Designing a minibinder against a FlgD/Vpr Ig-like domain

How does a small helical protein cover a surface that is charged in one place and greasy in the next? This site on a FlgD/Vpr Ig-like domain-containing protein from Poribacteria bacterium puts two arginines beside hydrophobic side chains and exposed backbone. All structures and outcomes here are computational predictions, and none has been measured.

Target sequence: MQRAFTIKEIEYNQIPEGSRLLANYPNPFNPETWIPFEIDYQSEVVITIYDISGKPVRTIDIGFQHAGLYTSRTRAVYWDGKSDLGEQVASGIYFYSISAENSKSPFSATRRMVILK

Starting binder, 69 residues: QNSPAEDLKQLAALKEWFKKEGKKKMSKKELKRWKKMIEAVYAGDPDMSPEVKKAAQAVVKILEELIAQ

Predicted complex (target, then binder):
């Protein structure tokens, strides 16, 4: 007997075919955005945000995460537009990178985003 | 990596924002900083699609016009 799945249960039960870093939303943004991703294997996950010179401005360590989809506003990585020092960053183009460390299929990727104040 | 469609959407949003808000909200120093950023990220990337480079140059033209005012 198959039980019915809610939309929330479907999201939590899906394991993607591969890991990927997705486009942040909104983009451009002011002052906050959500950074979605998918991982195909349980990982230690860190998001690092860089300015265009390559200097890190914010590190968001979300620790151990199960394989799955992190695309909704309750699961994607939240960024409030503040540096590690708690200061609002300047308007501009920024890079965000994911590091998903694990023993099977480690994954990293980088994308661009825009803050417009 | 961003797709060309994503880059085009972002560049269109930047273009419209600079047209509407650029003179009101931005000093010449900030406009020059933005011009350098657009050039470095898009025009200076040899792997960037021609359509994205053309859209980036349109944003640069708007910035140059604002700087010249």
């Amino acid at each position: 007997m198959q039980r019915a799945f809610t939309i929330k249960e479907i999201e939590y039960n899906q394991i993607p075919e591969g890991s990927r870093l997705l486009a942040n939303y909104p983009n451009p943004f002011n002052p906050e955005t959500w950074i979605p991703f998918e991982i195909d294997y349980q990982s230690e996950v860190v998001i690092t945000i860089y300015d265009i010179s390559g200097k890190p401005v914010r590190t968001i360590d979300i620790g151990f995460q199960h394989a799955g989809l992190y695309t909704s506003r309750t699961r994607a990585v939240y960024w409030d537009g503040k540096s590690d020092l708690g200061e609002q960053v300047a308007s501009g183009i920024y890079f965000y990178s994911i590091s998903a460390e694990n023993s099977k299929s480690p994954f990293s990727a980088t994308r661009r985003m825009v803050i417009l104040k | 990596q961003n797709s060309p469609a994503e880059d085009l959407k972002q560049l269109a949003a930047l273009k419209e924002w600079f047209k509407k808000e650029g003179k009101k909200k931005m000093s010449k120093k900030e406009l020059k900083r933005w011009k350098k950023m657009i050039e470095a990220v898009y025009a200076g990337d040899p792997d960037m699609s021609p359509e994205v480079k053309k859209a980036a140059q349109a944003v640069v033209k708007i910035l140059e016009e604002l700087i010249a005012q």

The binder's N-terminal loop hydrogen-bonds to the target backbone, while its Glu6 and Asp7 form salt bridges with target Arg111 and Arg112. Leu14 and Trp17 in its first helix, and Trp34, Met37 and Val41 in its second, cover the hydrophobic patch.

Each candidate is compared with the parent sequence, the best design so far, and its replacements are kept only if it improves on that parent. Residues belong to the binder unless marked as the target's.

Problem: Does Asn2Glu + Asp7Tyr do anything to binding?

Solution: Yes, it weakens predicted binding. In the N-terminal loop, Glu2 keeps the backbone hydrogen bond to target Arg112 and adds a salt bridge, but Tyr7 only lies against that arginine. Gln1 also loses its backbone bond to target Thr110. The relocated charge may not repay these losses.

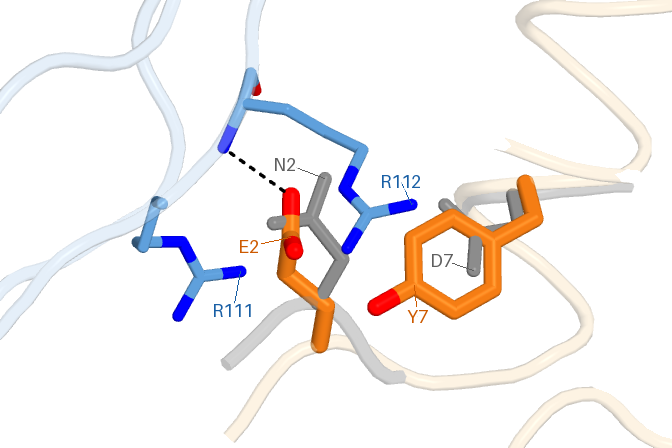
Asn2Glu + Asp7Tyr, with old side chains in gray, new ones in orange, and target Arg111 and Arg112 in blue. The close-ups each come from a single predicted structure, whose polar contacts are dashed; some don't hold up in repeat predictions, and the text doesn't count them.

Problem: Imagine a candidate differing from the parent sequence only by Gln1Tyr + Arg33Val. How does its affinity compare?

Solution: Predicted affinity is much lower. Tyr1 preserves the backbone pairing with target Thr110, which needs no particular side chain. In the second helix, Val33 gives up arginine's hydrogen bond to the backbone of target Ser91, though neither replacement can be blamed alone.

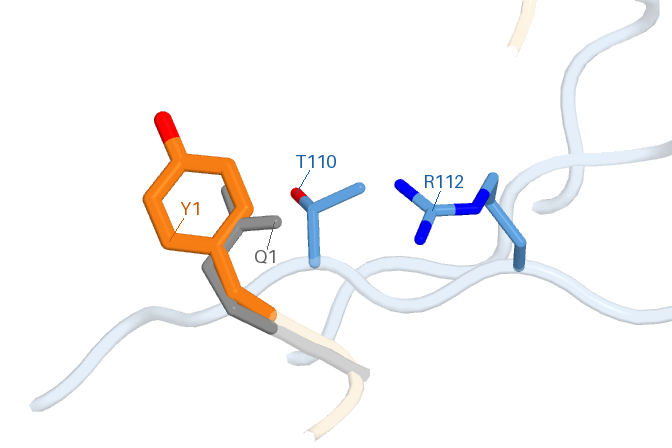
Gln1Tyr beside target Thr110 and Arg112.

Problem: Does Glu6Asp + Met48Gln hurt binding?

Solution: Yes, it is predicted to hurt. Asp6 still forms the salt bridge with target Arg111, and loop residue 48 loses only a glancing contact with target Arg112. These small changes do not clearly explain the decline.

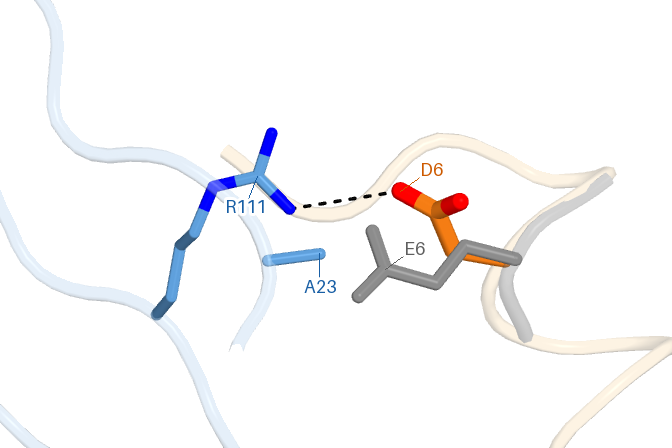
Glu6Asp with target Ala23 and Arg111.

Problem: What happens to binding with Leu14Met + Ile38Val?

Solution: Computed binding increases greatly, and this candidate becomes the parent sequence. Met14 rests against target Val114 and Leu116 as leucine does, Val38 grazes target Ile93 as isoleucine does, and Trp17 now also reaches target Lys117. A flexible methionine and a smaller valine may let the helices settle better, but their contributions cannot be separated.

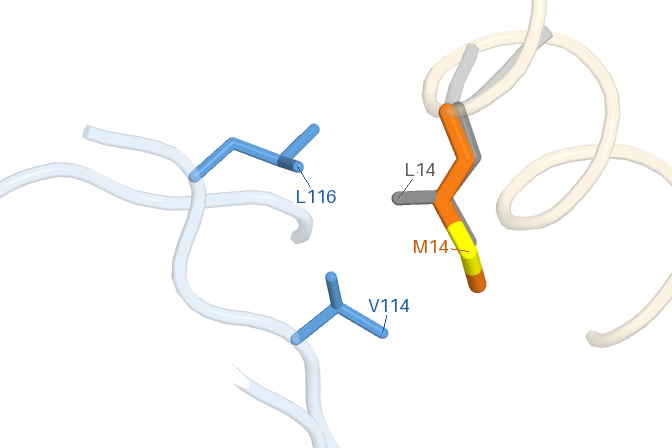
Leu14Met with target Val114 and Leu116.

Problem: Does Ala13Leu + Met37Ala make this a weaker binder?

Solution: Yes, a far weaker one in the prediction. Leu13, in the first helix, keeps alanine's contact with target Pro28. Met37 sits against target Ile52 and Gly92, whereas Ala37 hardly reaches the surface, so the shorter side chain plausibly leaves a gap.

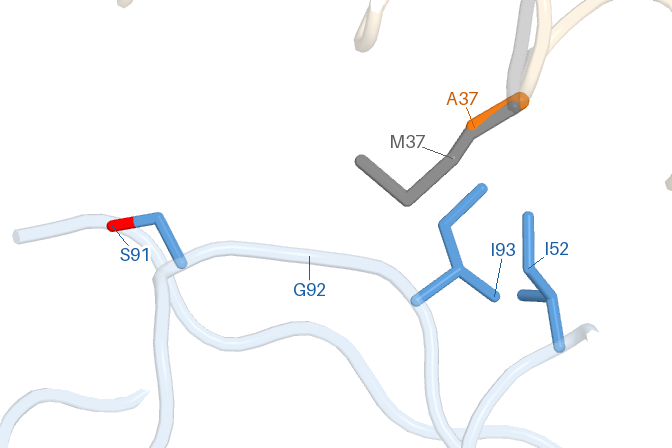
Met37Ala among target Ile52, Ser91, Gly92 and Ile93.

Problem: Does Arg33Val + Trp34Tyr affect binding at all?

Solution: Yes, it sharply weakens modelled binding. Both positions lose hydrogen bonds to target Ser91. Tyr34 covers much of tryptophan's footprint but misses target Ile93, and Met14 slips off target Leu116. Lost polar contacts and a smaller ring may both contribute.

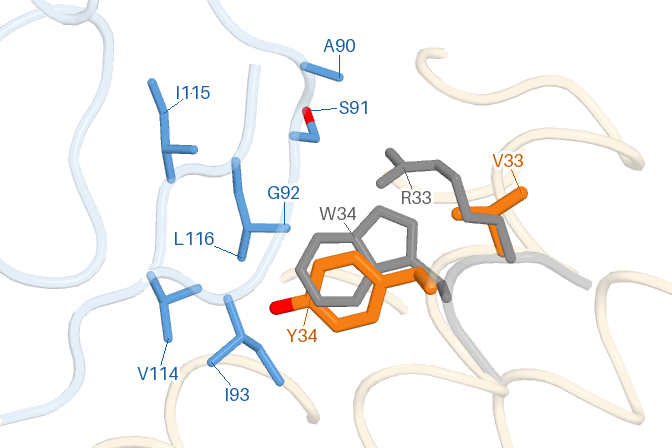
Arg33Val + Trp34Tyr with target Ser91, Gly92, Ile93 and Leu116.

Problem: Suppose the only change is Val38Thr + Tyr42Leu. How does affinity compare with the parent's?

Solution: It is expected to be much lower. In the parent's second helix, Val38 brushes target Ile93 and Tyr42 lies against it. Adding a hydroxyl and removing a ring could spoil this hydrophobic contact, but the candidate cannot be placed reliably on the target, so its contacts are unknown.

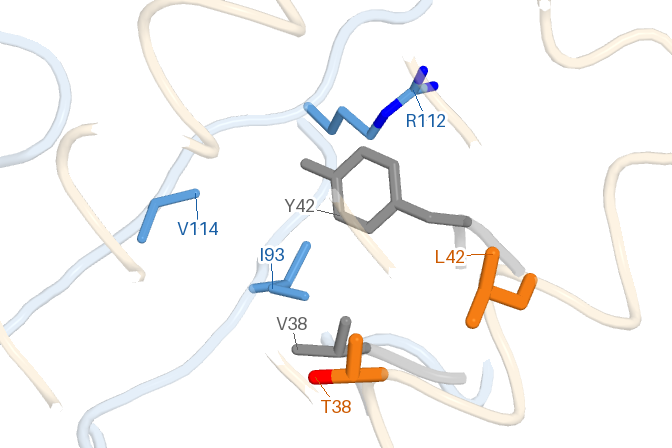
Val38Thr + Tyr42Leu laid onto the parent's pose, with target Ile93, Arg112 and Val114.

Problem: Is Asn2Gln + Asp7Phe harmful to binding?

Solution: Yes, predicted binding suffers badly. Gln2 keeps the bond to the backbone of target Arg112, while Phe7 trades a salt bridge for simple contact. Asp45 pairs with that arginine instead, but Gln1 releases target Thr110 and Gln10 leaves target Asn27. Both losses also occur in the Tyr7 candidate, suggesting that these paired replacements disturb the N-terminal segment.

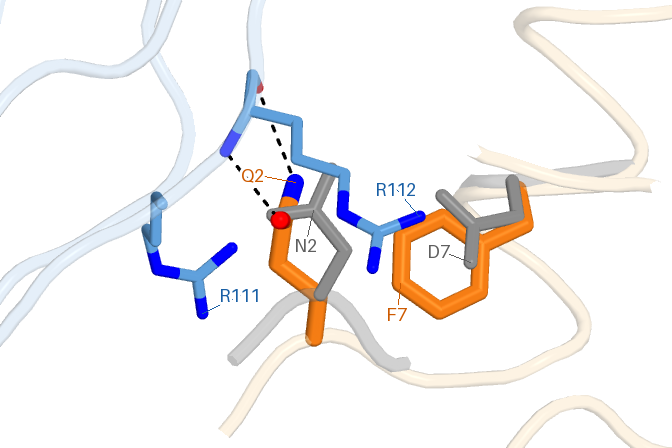
Asn2Gln + Asp7Phe beside target Arg111 and Arg112.

Problem: If Met26Tyr + Met37Gln is introduced, what happens to binding?

Solution: Predicted binding increases, and both replacements enter the parent sequence. Loop residue Met26 has no lasting contact, but Tyr26 lies against target Ser91 and hydrogen-bonds to it and to the backbone of target Lys117. Gln37 still reaches target Ile52 and adds a bond to the backbone of target Ile93, a residue Trp34 no longer covers. Either replacement could help by combining packing with a polar tip.

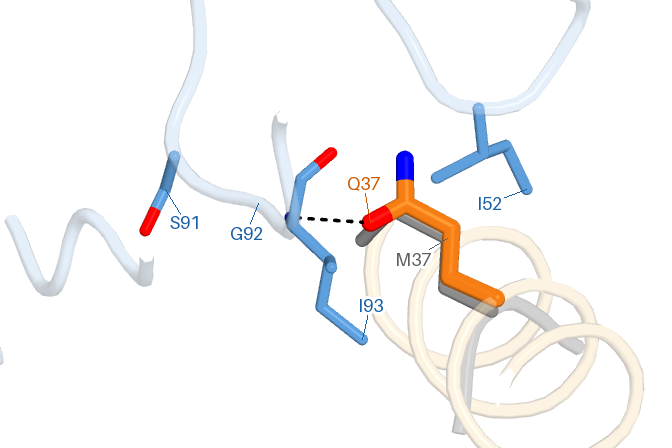
Met37Gln among target Ile52, Ser91, Gly92 and Ile93.

Problem: Would Met14Leu + Met48Ile give a weaker binder?

Solution: Yes, weaker as modelled. Leu14 touches target Leu116 as well as Val114, yet Ile48 loses the faint contact with target Arg112, and Tyr26 loses its bond to target Ser91. This fits a preference for methionine at position 14, although position 48 could also be responsible.

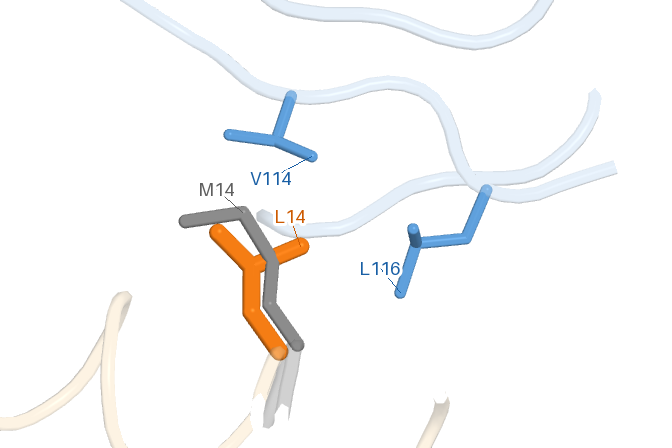
Met14Leu with target Val114 and Leu116.

Problem: Does Ala13Lys + Arg33Thr do anything to binding?

Solution: Not really. The prediction is about neutral, and the parent stays. Lys13 keeps the contact with target Pro28, while Thr33 drops the backbone bond to target Ser91. That bond therefore seems dispensable here, perhaps because Tyr26 now engages the same serine.

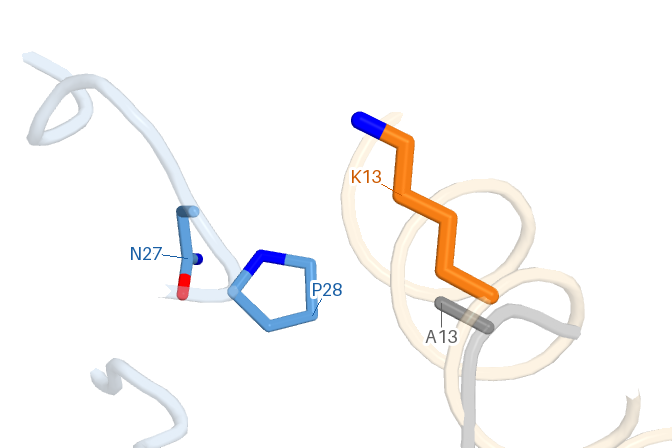
Ala13Lys beside target Asn27 and Pro28.

Problem: Picture the parent sequence with Gln1Glu + Asn2Lys. How does its affinity compare?

Solution: Computed affinity is lower. Glu1 gains a salt bridge with target Arg111, but Glu6 loses its own, so the arginine merely changes partners. Lys2 gives up asparagine's backbone bond and scarcely meets target Arg112, possibly because the positive charges repel.

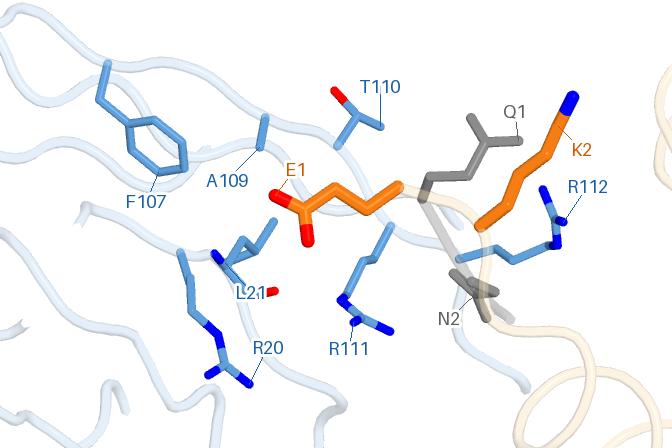
Gln1Glu + Asn2Lys with target Ala109, Thr110, Arg111 and Arg112.

Problem: Does Gln1Tyr + Met48Trp hurt binding?

Solution: Yes, it hurts predicted binding. Tyr1 retains the backbone pairing with target Thr110. Trp48 makes fuller contact with target Arg112 than methionine does, and Val41 joins it there. The contacts offer no clear reason for the decline.

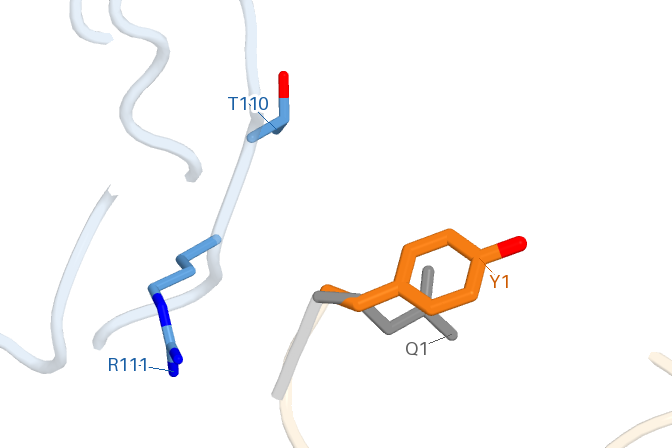
Gln1Tyr beside target Thr110 and Arg111.

Problem: What becomes of binding with Trp17Glu + Arg33Trp?

Solution: It is predicted to fall steeply. No trustworthy bound arrangement emerges, so any explanation rests on the parent, where Trp17 covers target Leu116 and Lys117 and Arg33 bonds to target Ser91. Glutamate is probably a poor substitute for a broad ring beside leucine, and bulk at position 33 may add trouble.

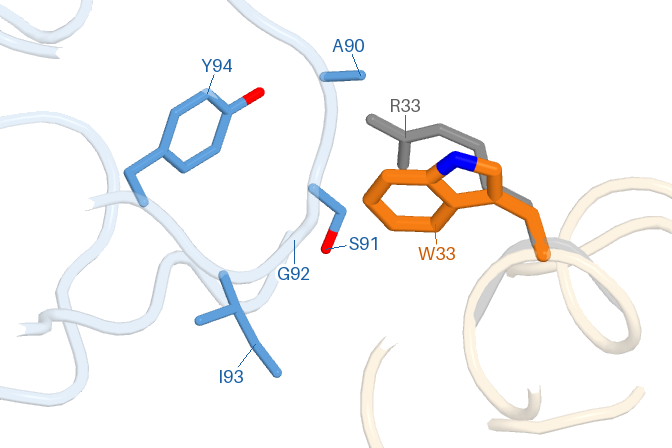
Arg33Trp laid onto the parent's pose, with target Ala90 through Tyr94.

Problem: Is the binder weaker with Asn2Glu + Trp17Gln?

Solution: Yes, it is expected to be weaker. Gln17 still touches target Leu116 and bonds to the backbone of target Lys117, but offers less hydrophobic surface. Glu2 takes over the salt bridge to target Arg111 from Glu6. The bonds from Gln1 to target Thr110 and from Tyr26 to target Ser91 disappear, so the cost may be spread across the interface.

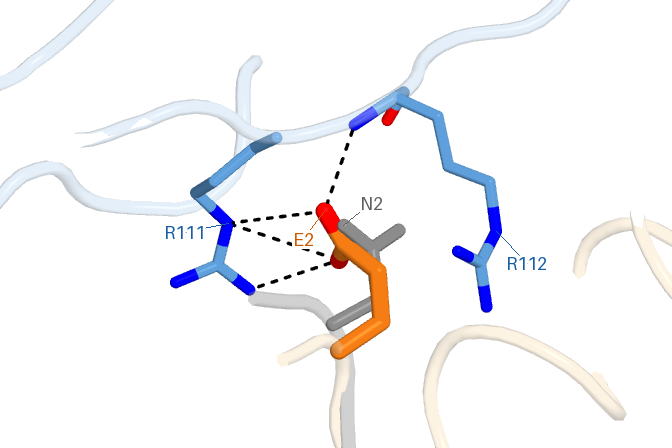
Asn2Glu beside target Arg111 and Arg112.

Problem: Does Glu6Ile + Trp34Asn change binding at all?

Solution: Yes, it greatly weakens computed binding. Ile6 cannot form a salt bridge with target Arg111. The small Asn34 only skims target Ser91 and Gly92 and no longer reaches target Leu116. Losing a charge pair and a broad packing surface together probably explains the drop.

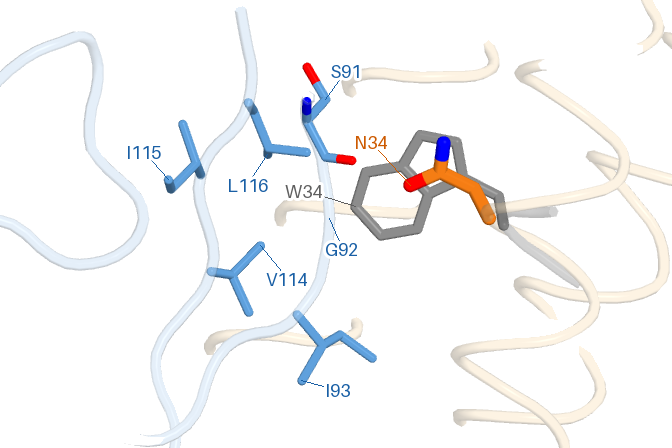
Trp34Asn with target Ser91, Gly92, Ile93 and Leu116.

Problem: Imagine the parent carrying Glu6Trp + Ala40Phe. Where does its affinity stand?

Solution: Lower than the parent's, by prediction. Trp6 settles against target Ala23 and Asn27, and Phe40, in the second helix, covers target Ile52 where alanine just grazes it. The added packing apparently fails to offset the lost salt bridge to target Arg111 and Gln1's lost bond to target Thr110.

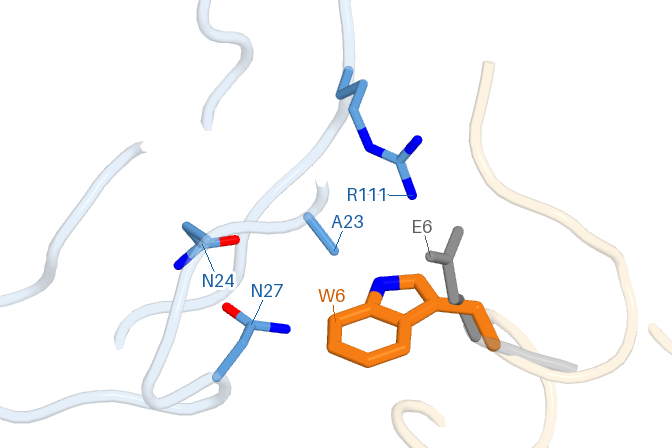
Glu6Trp among target Ala23, Asn24, Asn27 and Arg111.

Problem: Does Asn2Arg + Tyr42Gln harm binding?

Solution: Yes, the predicted harm is large. Arg2 loses asparagine's hold on target Arg112, Gln42 loses tyrosine's contact with target Ile93, and Glu6 no longer pairs with target Arg111. Charge repulsion and reduced hydrophobic cover are both plausible causes.

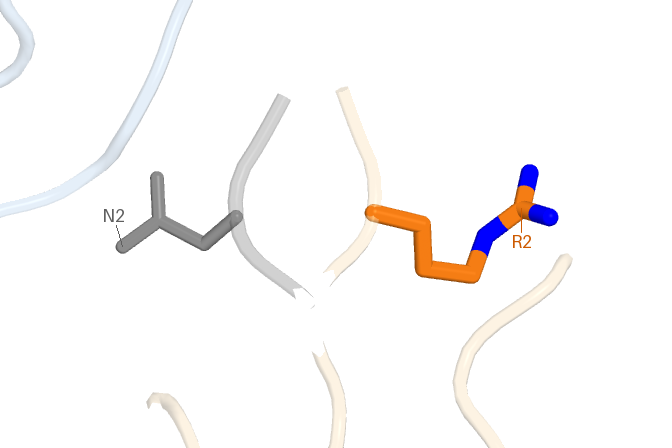
Asn2Arg with the parent binder laid onto the candidate's pose, where no target residue is near enough to draw.

The best design overall carries Leu14Met + Met26Tyr + Met37Gln + Ile38Val. It is predicted to bind far better than the starting binder, and its interface is modelled with confidence.

Final sequence: QNSPAEDLKQLAAMKEWFKKEGKKKYSKKELKRWKKQVEAVYAGDPDMSPEVKKAAQAVVKILEELIAQ

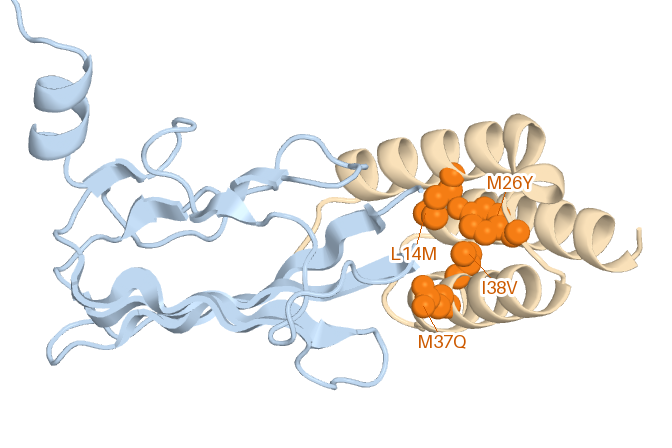
The final complex, with the target in pale blue, the binder in pale orange and side chains that differ from the start as orange spheres.

What does this target want? Around target Thr110, Arg111 and Arg112, the predictions favor backbone pairing from Gln1, a small hydrogen-bonding amide in Asn2, and the acids Glu6 and Asp7. Over the hydrophobic patch they favor Met14 on target Val114, the large rings of Trp17 and Trp34 on target Leu116, and Val41 and Tyr42 on target Ile93, with Val38 nearby. Tyr26 and Gln37, favored as a pair, combine packing with hydrogen bonds to exposed target backbone.

The predictions disfavor positive charge at position 2, replacing either acid, shrinking either tryptophan, cutting position 37 to alanine and removing the ring at position 42. Positions 13 and 33 appear to allow some variation in the final design. Because every candidate changes two residues, each of these single-position preferences remains an inference.